Researcher: How does an antibody grip a surface where hydrophobic side chains lie among acidic ones, covering the first without stranding the second? That is the problem on the Filamentation induced by cAMP protein Fic-like C-terminal domain-containing protein.

The target sequence: MDLLKNLTRESTLVELMADMGRTDRTKFRKNVLLPLIQDGLIELTIPDKPRSQHQRYRITPVGKKALEENHQ

The starting antibody Fv: VH: QVQLQQPGTDLVKPGASVKLSCKASGYDITDYDPHWVKQRPGQGLEWIGNIWRIIRGINQNEKFKNKATLTVDKSSSTAYMHLSSLTSEDSAVYYCAIQLVRALYWGQGTTLTVSS VL: DIVMTQSQKFMSTSVGDRVSVTCKASQNLEKYLAWYQQKPGQSPKALIYSASRLASGVPDRFTGSGSGTDFTLTISDVQSEDLTEYFCEQYYSIKKTFGGGTKLEIK

The predicted pose of the binder on its target:
């Protein structure tokens, strides 16, 4: 949920890691990003190239709704 | 390779309950977000609900809130859907599915027949 | 609820033809629409996700187009194995809803 609150627009991996105070890229992808993607709360902008240097991450409509319900 | 195994058929009497199973192999079911879908001829496909893995929670179609109860058993890597107070309207094919990055992956479905 | 409408329940076509199946949503889905193929007695198989992206292992004769409320699945060079049923799914909301389906039949 904390990452969703910080994802107000499309963000790069580096931006998200900085926002979350994380430095290990591999662990961040595996332990933070991948689970949120699998729950349908965030998505890749370039899903066919998961490791693209141009990759960005954004909150989905489902993720936005889940965030709204958590704040209520 | 991910596989979802569901029993092919189940025959039950009106008024009874049934617990439909969906066993994952090739992965741990708790790593994915299980969904349940009902399919009847002429009624199309109806989403029943899902279980969120990370943020925890059960989302359920209001139509089924008093009909279906969704659970997951980590030790057996199996998702369950309990259907209560069965009637002929509950006769359908029930699919389990997992949300992959690129679409739902569907199990083979269980054909439930509710008949006296 | 987001209502998904496939206006044609049946369509006739021939092997080698180009055919388009349509799906209309009661509200803007952006791109959160998927297409599935379902053969008799089988579970659905994903063809298209995100309105226009091809699912893994799907032949490129299947294409998806549209956004918002109007979506199209196009099959170019129809093969005999394509003469089956197709339906759309919206995943814009957590409560998924599905089109009623379109069955392609031999002409």
């Amino acid at each position: 949920m904390d990452l969703l609150k910080n994802l107000t627009r499309e963000s790069t991996l580096v931006e998200l890691m900085a926002d979350m105070g994380r430095t290990d890229r591999t662990k961040f992808r595996k332990n933070v990003l991948l689970p949120l993607i699998q729950d349908g709360l965030i998505e890749l902008t370039i899903p066919d190239k998961p490791r693209s240097q141009h990759q960005r991450y954004r909150i989905t409509p489902v993720g936005k709704k889940a965030l709204e319900e958590n704040h209520q | 390779q991910v596989q979802l195994q569901q029993p092919g058929t189940d025959l039950v009497k009106p008024g009874a309950s049934v617990k439909l199973s969906c066993k994952a192999s090739g992965y741990d079911i708790t790593d994915y977000d299980p969904h349940w879908v009902k399919q009847r001829p002429g009624q199309g496909l109806e989403w029943i609900g899902n279980i969120w893995r990370i943020i925890r929670g059960i989302n359920q179609n209001e139509k089924f809130k008093n009909k279906a109860t969704l659970t997951v058993d980590k030790s057996s890597s199996t998702a369950y859907m309990h259907l209560s107070s069965l009637t002929s309207e509950d006769s359908a094919v029930y699919y389990c599915a997992i949300q992959l990055v690129r679409a739902l992956y569907w199990g083979q479905g269980t054909t439930l027949t509710v008949s006296s | 609820d987001i209502v998904m409408t496939q206006s044609q329940k049946f369509m006739s076509t021939s092997v080698g033809d180009r055919v388009s199946v349509t799906c209309k949503a009661s509200q803007n889905l952006e791109k959160y629409l998927a297409w599935y193929q379902q053969k008799p007695g089988q579970s659905p198989k994903a063809l298209i996700y995100s309105a226009s992206r091809l699912a893994s292992g799907v032949p490129d004769r299947f294409t998806g187009s549209g956004s918002g409320t109007d979506f199209t699945l196009t099959i170019s060079d129809v093969q005999s194995e394509d003469l089956t049923e197709y339906f759309c799914e919206q995943y814009y909301s957590i409560k998924k809803t599905f089109g009623g389906g379109t069955k392609l039949e031999i002409k």

Modeller: All structures and binding outcomes here are computed predictions, not measurements. Numbering is sequential along each chain. Binder residues are marked heavy or light, and the rest are the target's.

Initially, heavy Trp52 through Ile55 in CDR-H2 cover Asp39 and its hydrophobic neighbours, including Pro35, Leu36 and Leu41. The light chain meets Glu43, Pro47, Asp48, Pro61 and Val62. Each variant is compared with the best design so far, the reference.

Researcher: Can heavy I55F + heavy R102V + light K31Y out-bind the starting design?

Modeller: Yes, by a wide predicted margin, and it becomes the reference. Heavy Phe55 keeps isoleucine's packing on Met1 and Leu41 and extends to Ala66 and His71. Light Tyr31 hydrogen-bonds to Glu43 and Arg58, where lysine has no stable partner. Heavy Val102, like the arginine, only grazes Pro47. Elsewhere, heavy Gln99 and light Arg53 gain hydrogen bonds to the backbones of Ile37 and Thr45, respectively. Both new rings plausibly help, but the credit cannot be divided.

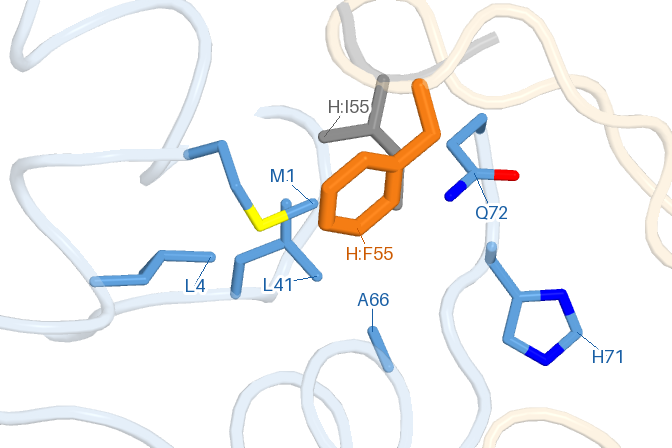
Heavy I55F, with the old side chain gray, the new one orange, and target residues including Met1, Leu41, Ala66 and His71 blue. Dashes in these pictures mark polar contacts in a single prediction; the text goes by what most predictions agree on, which may be fewer bonds.

Researcher: How does heavy D31Q + heavy W52E + heavy Q99L alter the interaction?

Modeller: It is predicted to be greatly diminished. The variant cannot be placed reliably, so its contacts are unknown. It gives up the heavy Gln99 side chain and the heavy Trp52 ring, which lies against Asp39, Leu41, Val62, Ala66 and His71. Glutamate probably suits that oily, partly acidic patch poorly.

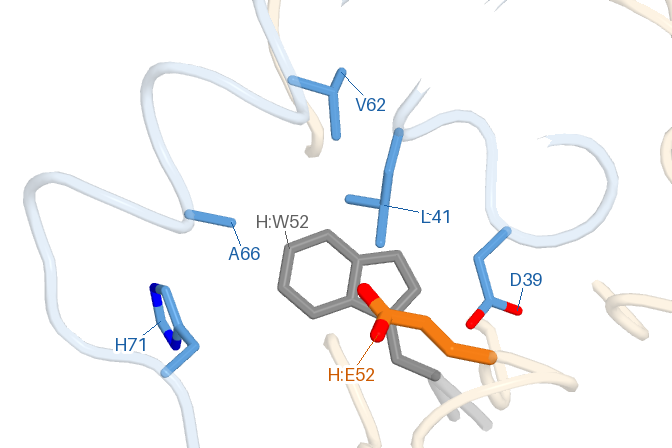
Heavy W52E laid onto the earlier pose, beside Asp39, Leu41, Val62 and Ala66.

Researcher: Imagine changing only heavy D31L. How would affinity compare?

Modeller: Predicted affinity is lower than the reference's. Either side chain merely brushes Gln38, so leucine finds nothing to bury itself against. Heavy Phe55 loses His71 and heavy Gln99 its bond to Ile37, though the local contacts don't explain why.

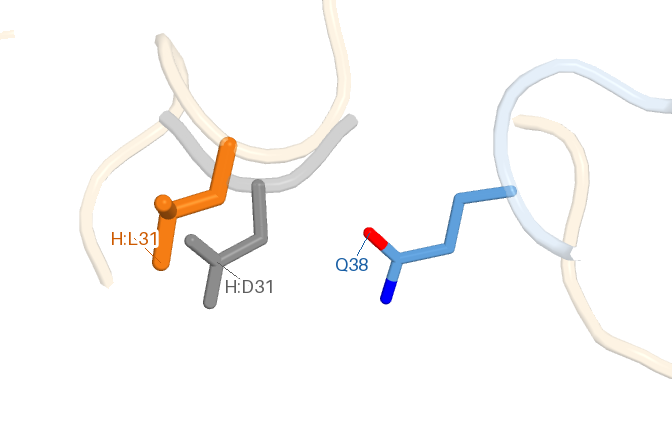
Heavy D31L beside Gln38.

Researcher: True or false: heavy V102Q would outperform the reference.

Modeller: False, they are predicted to tie, and valine stays. In CDR-H3, glutamine trades a glancing contact with Pro47 for a hydrogen bond to Glu43, and light Ile94 gains Lys65. Possibly offsetting this, heavy Phe55 leaves His71 and light Arg53 loses its bond to Thr45.

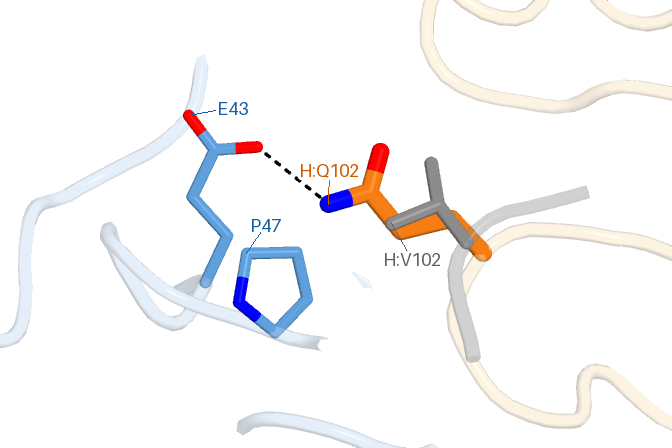
Heavy V102Q with Glu43 and Pro47.

Researcher: Is the interaction likely to be reinforced by heavy I54A + heavy F55I + light Y31F + light Y91W?

Modeller: No, the prediction has it badly undermined. Heavy Ala54 no longer reaches Leu41, and heavy Ile55 gives up Ala66 and His71. Light Phe31 lacks the hydroxyl for bonding to Glu43 and Arg58, while light Trp91 remains as peripheral as the tyrosine. Thinner packing and missing hydrogen bonds may both contribute.

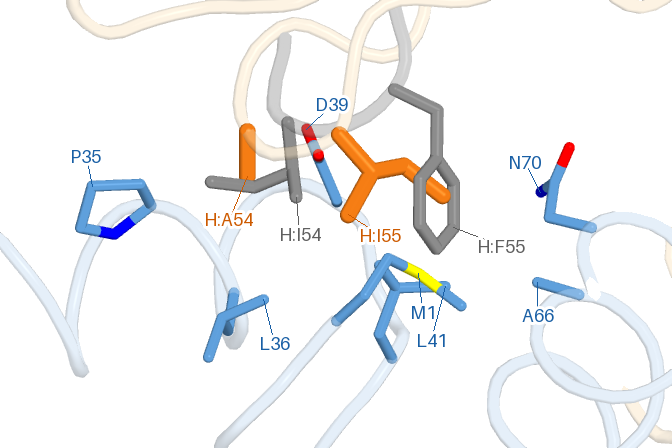
Heavy F55I + heavy I54A among Met1, Pro35, Leu36, Leu41 and Ala66.

Researcher: Is heavy R53W + light Y92R + light S93W expected to enhance or reduce affinity?

Modeller: It is expected to reduce it sharply, and no dependable binding arrangement emerges. In the reference, heavy Arg53 bonds to Asp39 through its backbone, light Tyr92 rests on Pro61, and light Ser93 skims Val62. Losing the ring against proline or adding bulky tryptophans could be responsible.

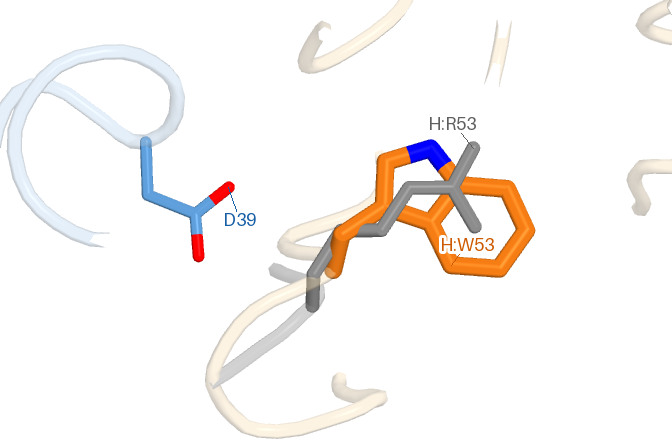
Heavy R53W laid onto the earlier pose, beside Asp39.

Researcher: Can heavy Y32N out-bind the reference?

Modeller: No, it ties in the prediction and is not kept. Tyrosine both packs against Gln38 and hydrogen-bonds to it, whereas asparagine only packs. Heavy Asp33 also ceases to sit close to the like-charged Asp39, which may compensate.

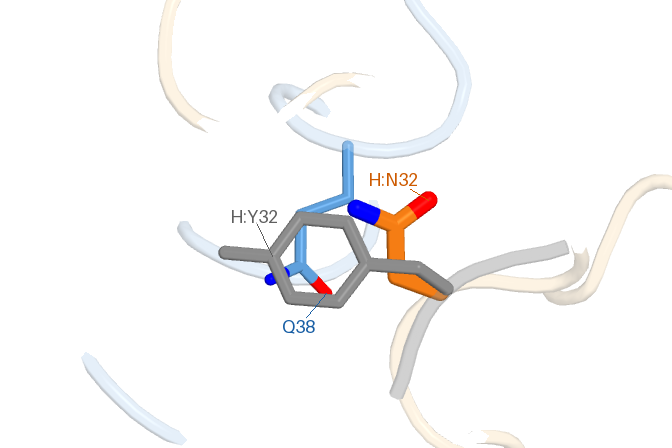
Heavy Y32N beside Gln38.

Researcher: What does heavy I54V do to the interaction?

Modeller: The modelled interaction is enhanced, making this the reference. Valine retains isoleucine's contacts with Pro35, Leu36 and Leu41 and its backbone bond to Asp39, and now packs against Asp39 too. A slightly smaller branched side chain may seat the loop better. Heavy Phe55 loses His71, so that contact appears dispensable.

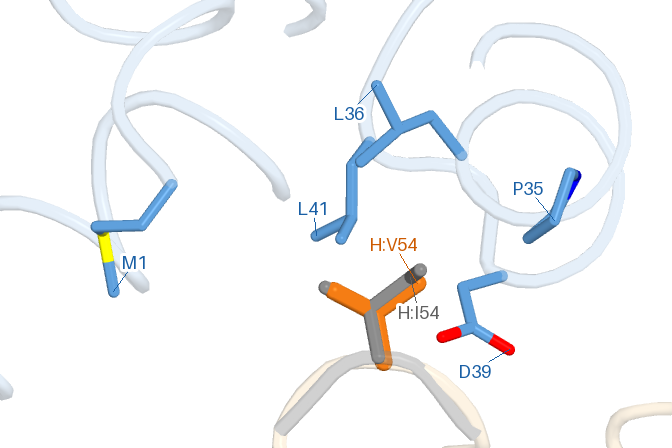
Heavy I54V among Pro35, Leu36, Asp39 and Leu41.

Researcher: Suppose the only difference is light Y31H. How does affinity compare?

Modeller: Computed affinity is lower. Histidine keeps the hydrogen bond to Glu43 but loses tyrosine's packing there and its bond to Arg58. Heavy Gln99 also releases Ile37. The shorter ring in CDR-L1 probably cannot bridge the target's two strand residues.

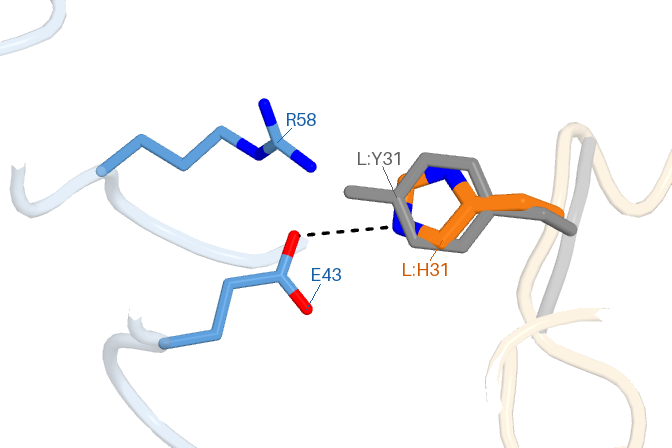
Light Y31H with Glu43 and Arg58.

Researcher: True or false: heavy D33N + heavy V102Q + light R53Y + light Y91N would outperform the reference.

Modeller: True, it is predicted to, and all four carry forward. Heavy Asn33 replaces a charge repulsion with a hydrogen bond to Asp39. Light Tyr53 lies against Pro47 and Asp48, giving up arginine's salt bridge to Asp48 and bond to Thr45. Heavy Gln102 loses valine's packing on Pro47 and, like light Asn91, makes only faint contact. Heavy Trp52 and heavy Gln99 lose their bonds to the target backbone. Relieving the repulsion is an attractive explanation, but no variant isolates it.

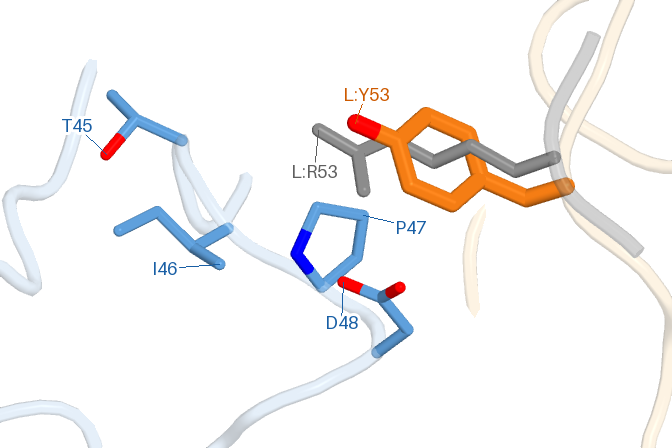
Light R53Y near Thr45, Pro47 and Asp48.

Researcher: Is heavy Q102R + light S50Y + light I94E likely to reinforce binding?

Modeller: No, predicted binding is severely undermined. Heavy Arg102 gains a hydrogen bond to the Gly40 backbone and light Tyr50 one to Glu43, both from previously marginal positions. However, light Glu94 replaces isoleucine's packing on Lys65 and Ala66 with contact at Val62 and a negative charge near Glu69. Heavy Trp52 also loses Leu41 and Ala66. Repulsion and disturbed packing seem to outweigh the new bonds.

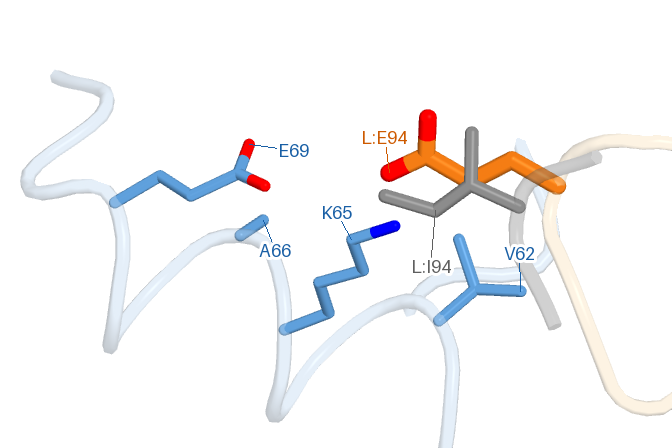
Light I94E among Val62, Lys65, Ala66 and Glu69.

Researcher: Should heavy R53S be affinity-enhancing or affinity-reducing?

Modeller: It is expected to be neither, so arginine stays. Serine drops the packing on Pro35 and the bond to Gln38, but keeps the backbone bond to Asp39 and adds one from its side chain. The backbone's role may explain this tolerance.

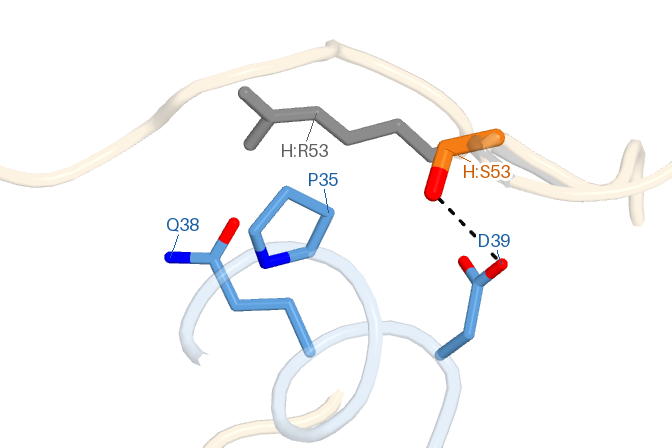
Heavy R53S with Pro35, Gln38 and Asp39.

Researcher: Can heavy W52V out-bind the reference?

Modeller: No, it is predicted to fall far short. Tryptophan spans Asp39, Leu41, Val62 and Ala66, while valine reaches only Asp39. As this is a lone substitution, it suggests that hydrophobicity is not enough here without the ring's breadth.

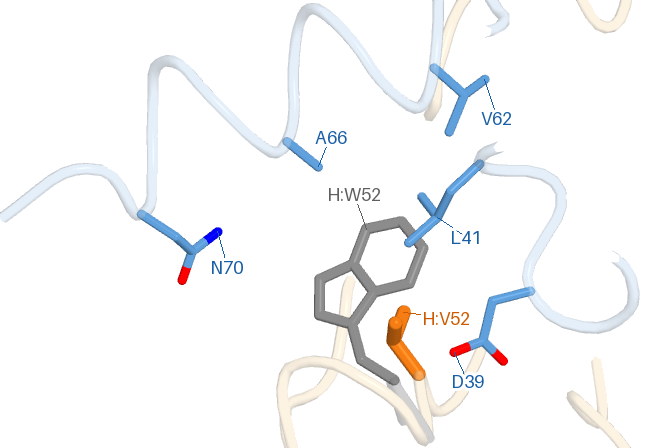
Heavy W52V among Asp39, Leu41, Val62 and Ala66.

Researcher: How does heavy Y32F + heavy F55L + heavy Q102L + light S93A alter the interaction?

Modeller: Its predicted strength is about unaltered, and the reference stands. Heavy Phe32 lets go of Gln38, and heavy Leu55 holds Met1 and Leu41 but loses Ala66 and Asn70. Light Ala93 stays marginal. Heavy Leu102 gains packing on Glu43 and light Ile94 on Val62, perhaps balancing the losses.

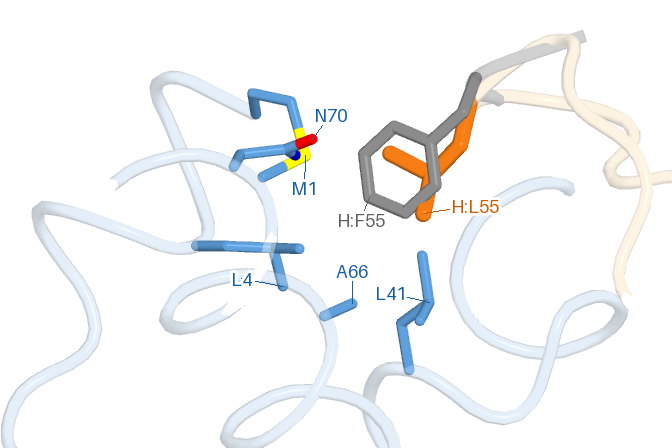
Heavy F55L near Met1, Leu41, Ala66 and Asn70.

Researcher: Picture the present reference with only heavy Y32N changed. How would affinity compare?

Modeller: Predicted affinity is higher, and the substitution is kept. Asparagine gives up tyrosine's packing on Gln38, but heavy Thr30 now lies against Leu34 and Pro35 and hydrogen-bonds to Gln38. The gain comes despite heavy Asn33 losing Asp39 and heavy Trp52 losing Val62. Removing the ring may let CDR-H1 settle differently, and the earlier tie suggests that this depends on the surrounding sequence.

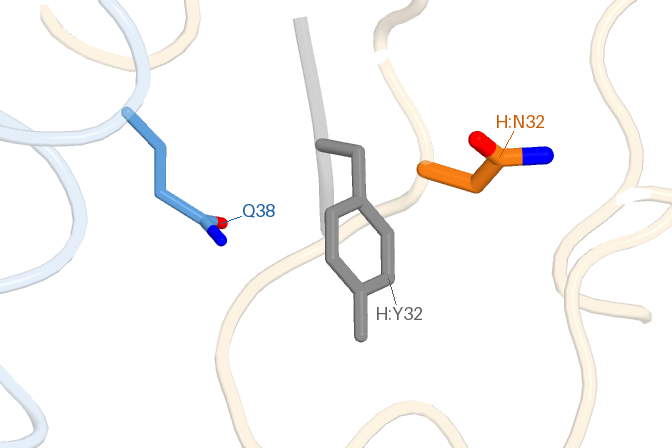
Heavy Y32N next to Gln38.

Researcher: Which design is best overall?

Modeller: This last one, predicted to bind far better than the start. It carries heavy Y32N + D33N + I54V + I55F + R102Q and light K31Y + R53Y + Y91N.

Its sequence: VH: QVQLQQPGTDLVKPGASVKLSCKASGYDITDNNPHWVKQRPGQGLEWIGNIWRVFRGINQNEKFKNKATLTVDKSSSTAYMHLSSLTSEDSAVYYCAIQLVQALYWGQGTTLTVSS VL: DIVMTQSQKFMSTSVGDRVSVTCKASQNLEYYLAWYQQKPGQSPKALIYSASYLASGVPDRFTGSGSGTDFTLTISDVQSEDLTEYFCEQNYSIKKTFGGGTKLEIK

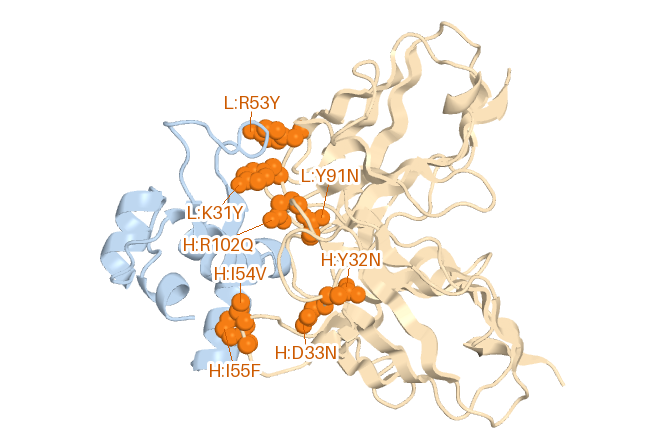
The final complex, with the target pale blue, the binder pale orange, and side chains that differ from the start as orange spheres.

Researcher: What does this target want from a binder?

Modeller: The predictions favor a hydrophobic CDR-H2 around Leu41, with backbone hydrogen bonds to Asp39. That means a broad tryptophan at heavy 52, a compact valine at heavy 54 and phenylalanine at heavy 55, although leucine there ties in one combination. Heavy 53 accepts arginine or serine. In CDR-H1, they favor neutral asparagines at heavy 32 and 33, with heavy Thr30 meeting the target.

On the light chain, they favor tyrosines: light 31 bridging Glu43 and Arg58, light 32 and 92 against Pro61, and light 49 and 53 against Pro47. Light Ile94 adds packing on Lys65 and Ala66.

They disfavor shrinking heavy Trp52, shortening light Tyr31 and placing leucine at heavy 31. With less certainty, since the evidence comes from combined substitutions, they also disfavor acidic side chains facing Asp39 or Glu69, and extra hydrogen bonds bought at the cost of the central packing.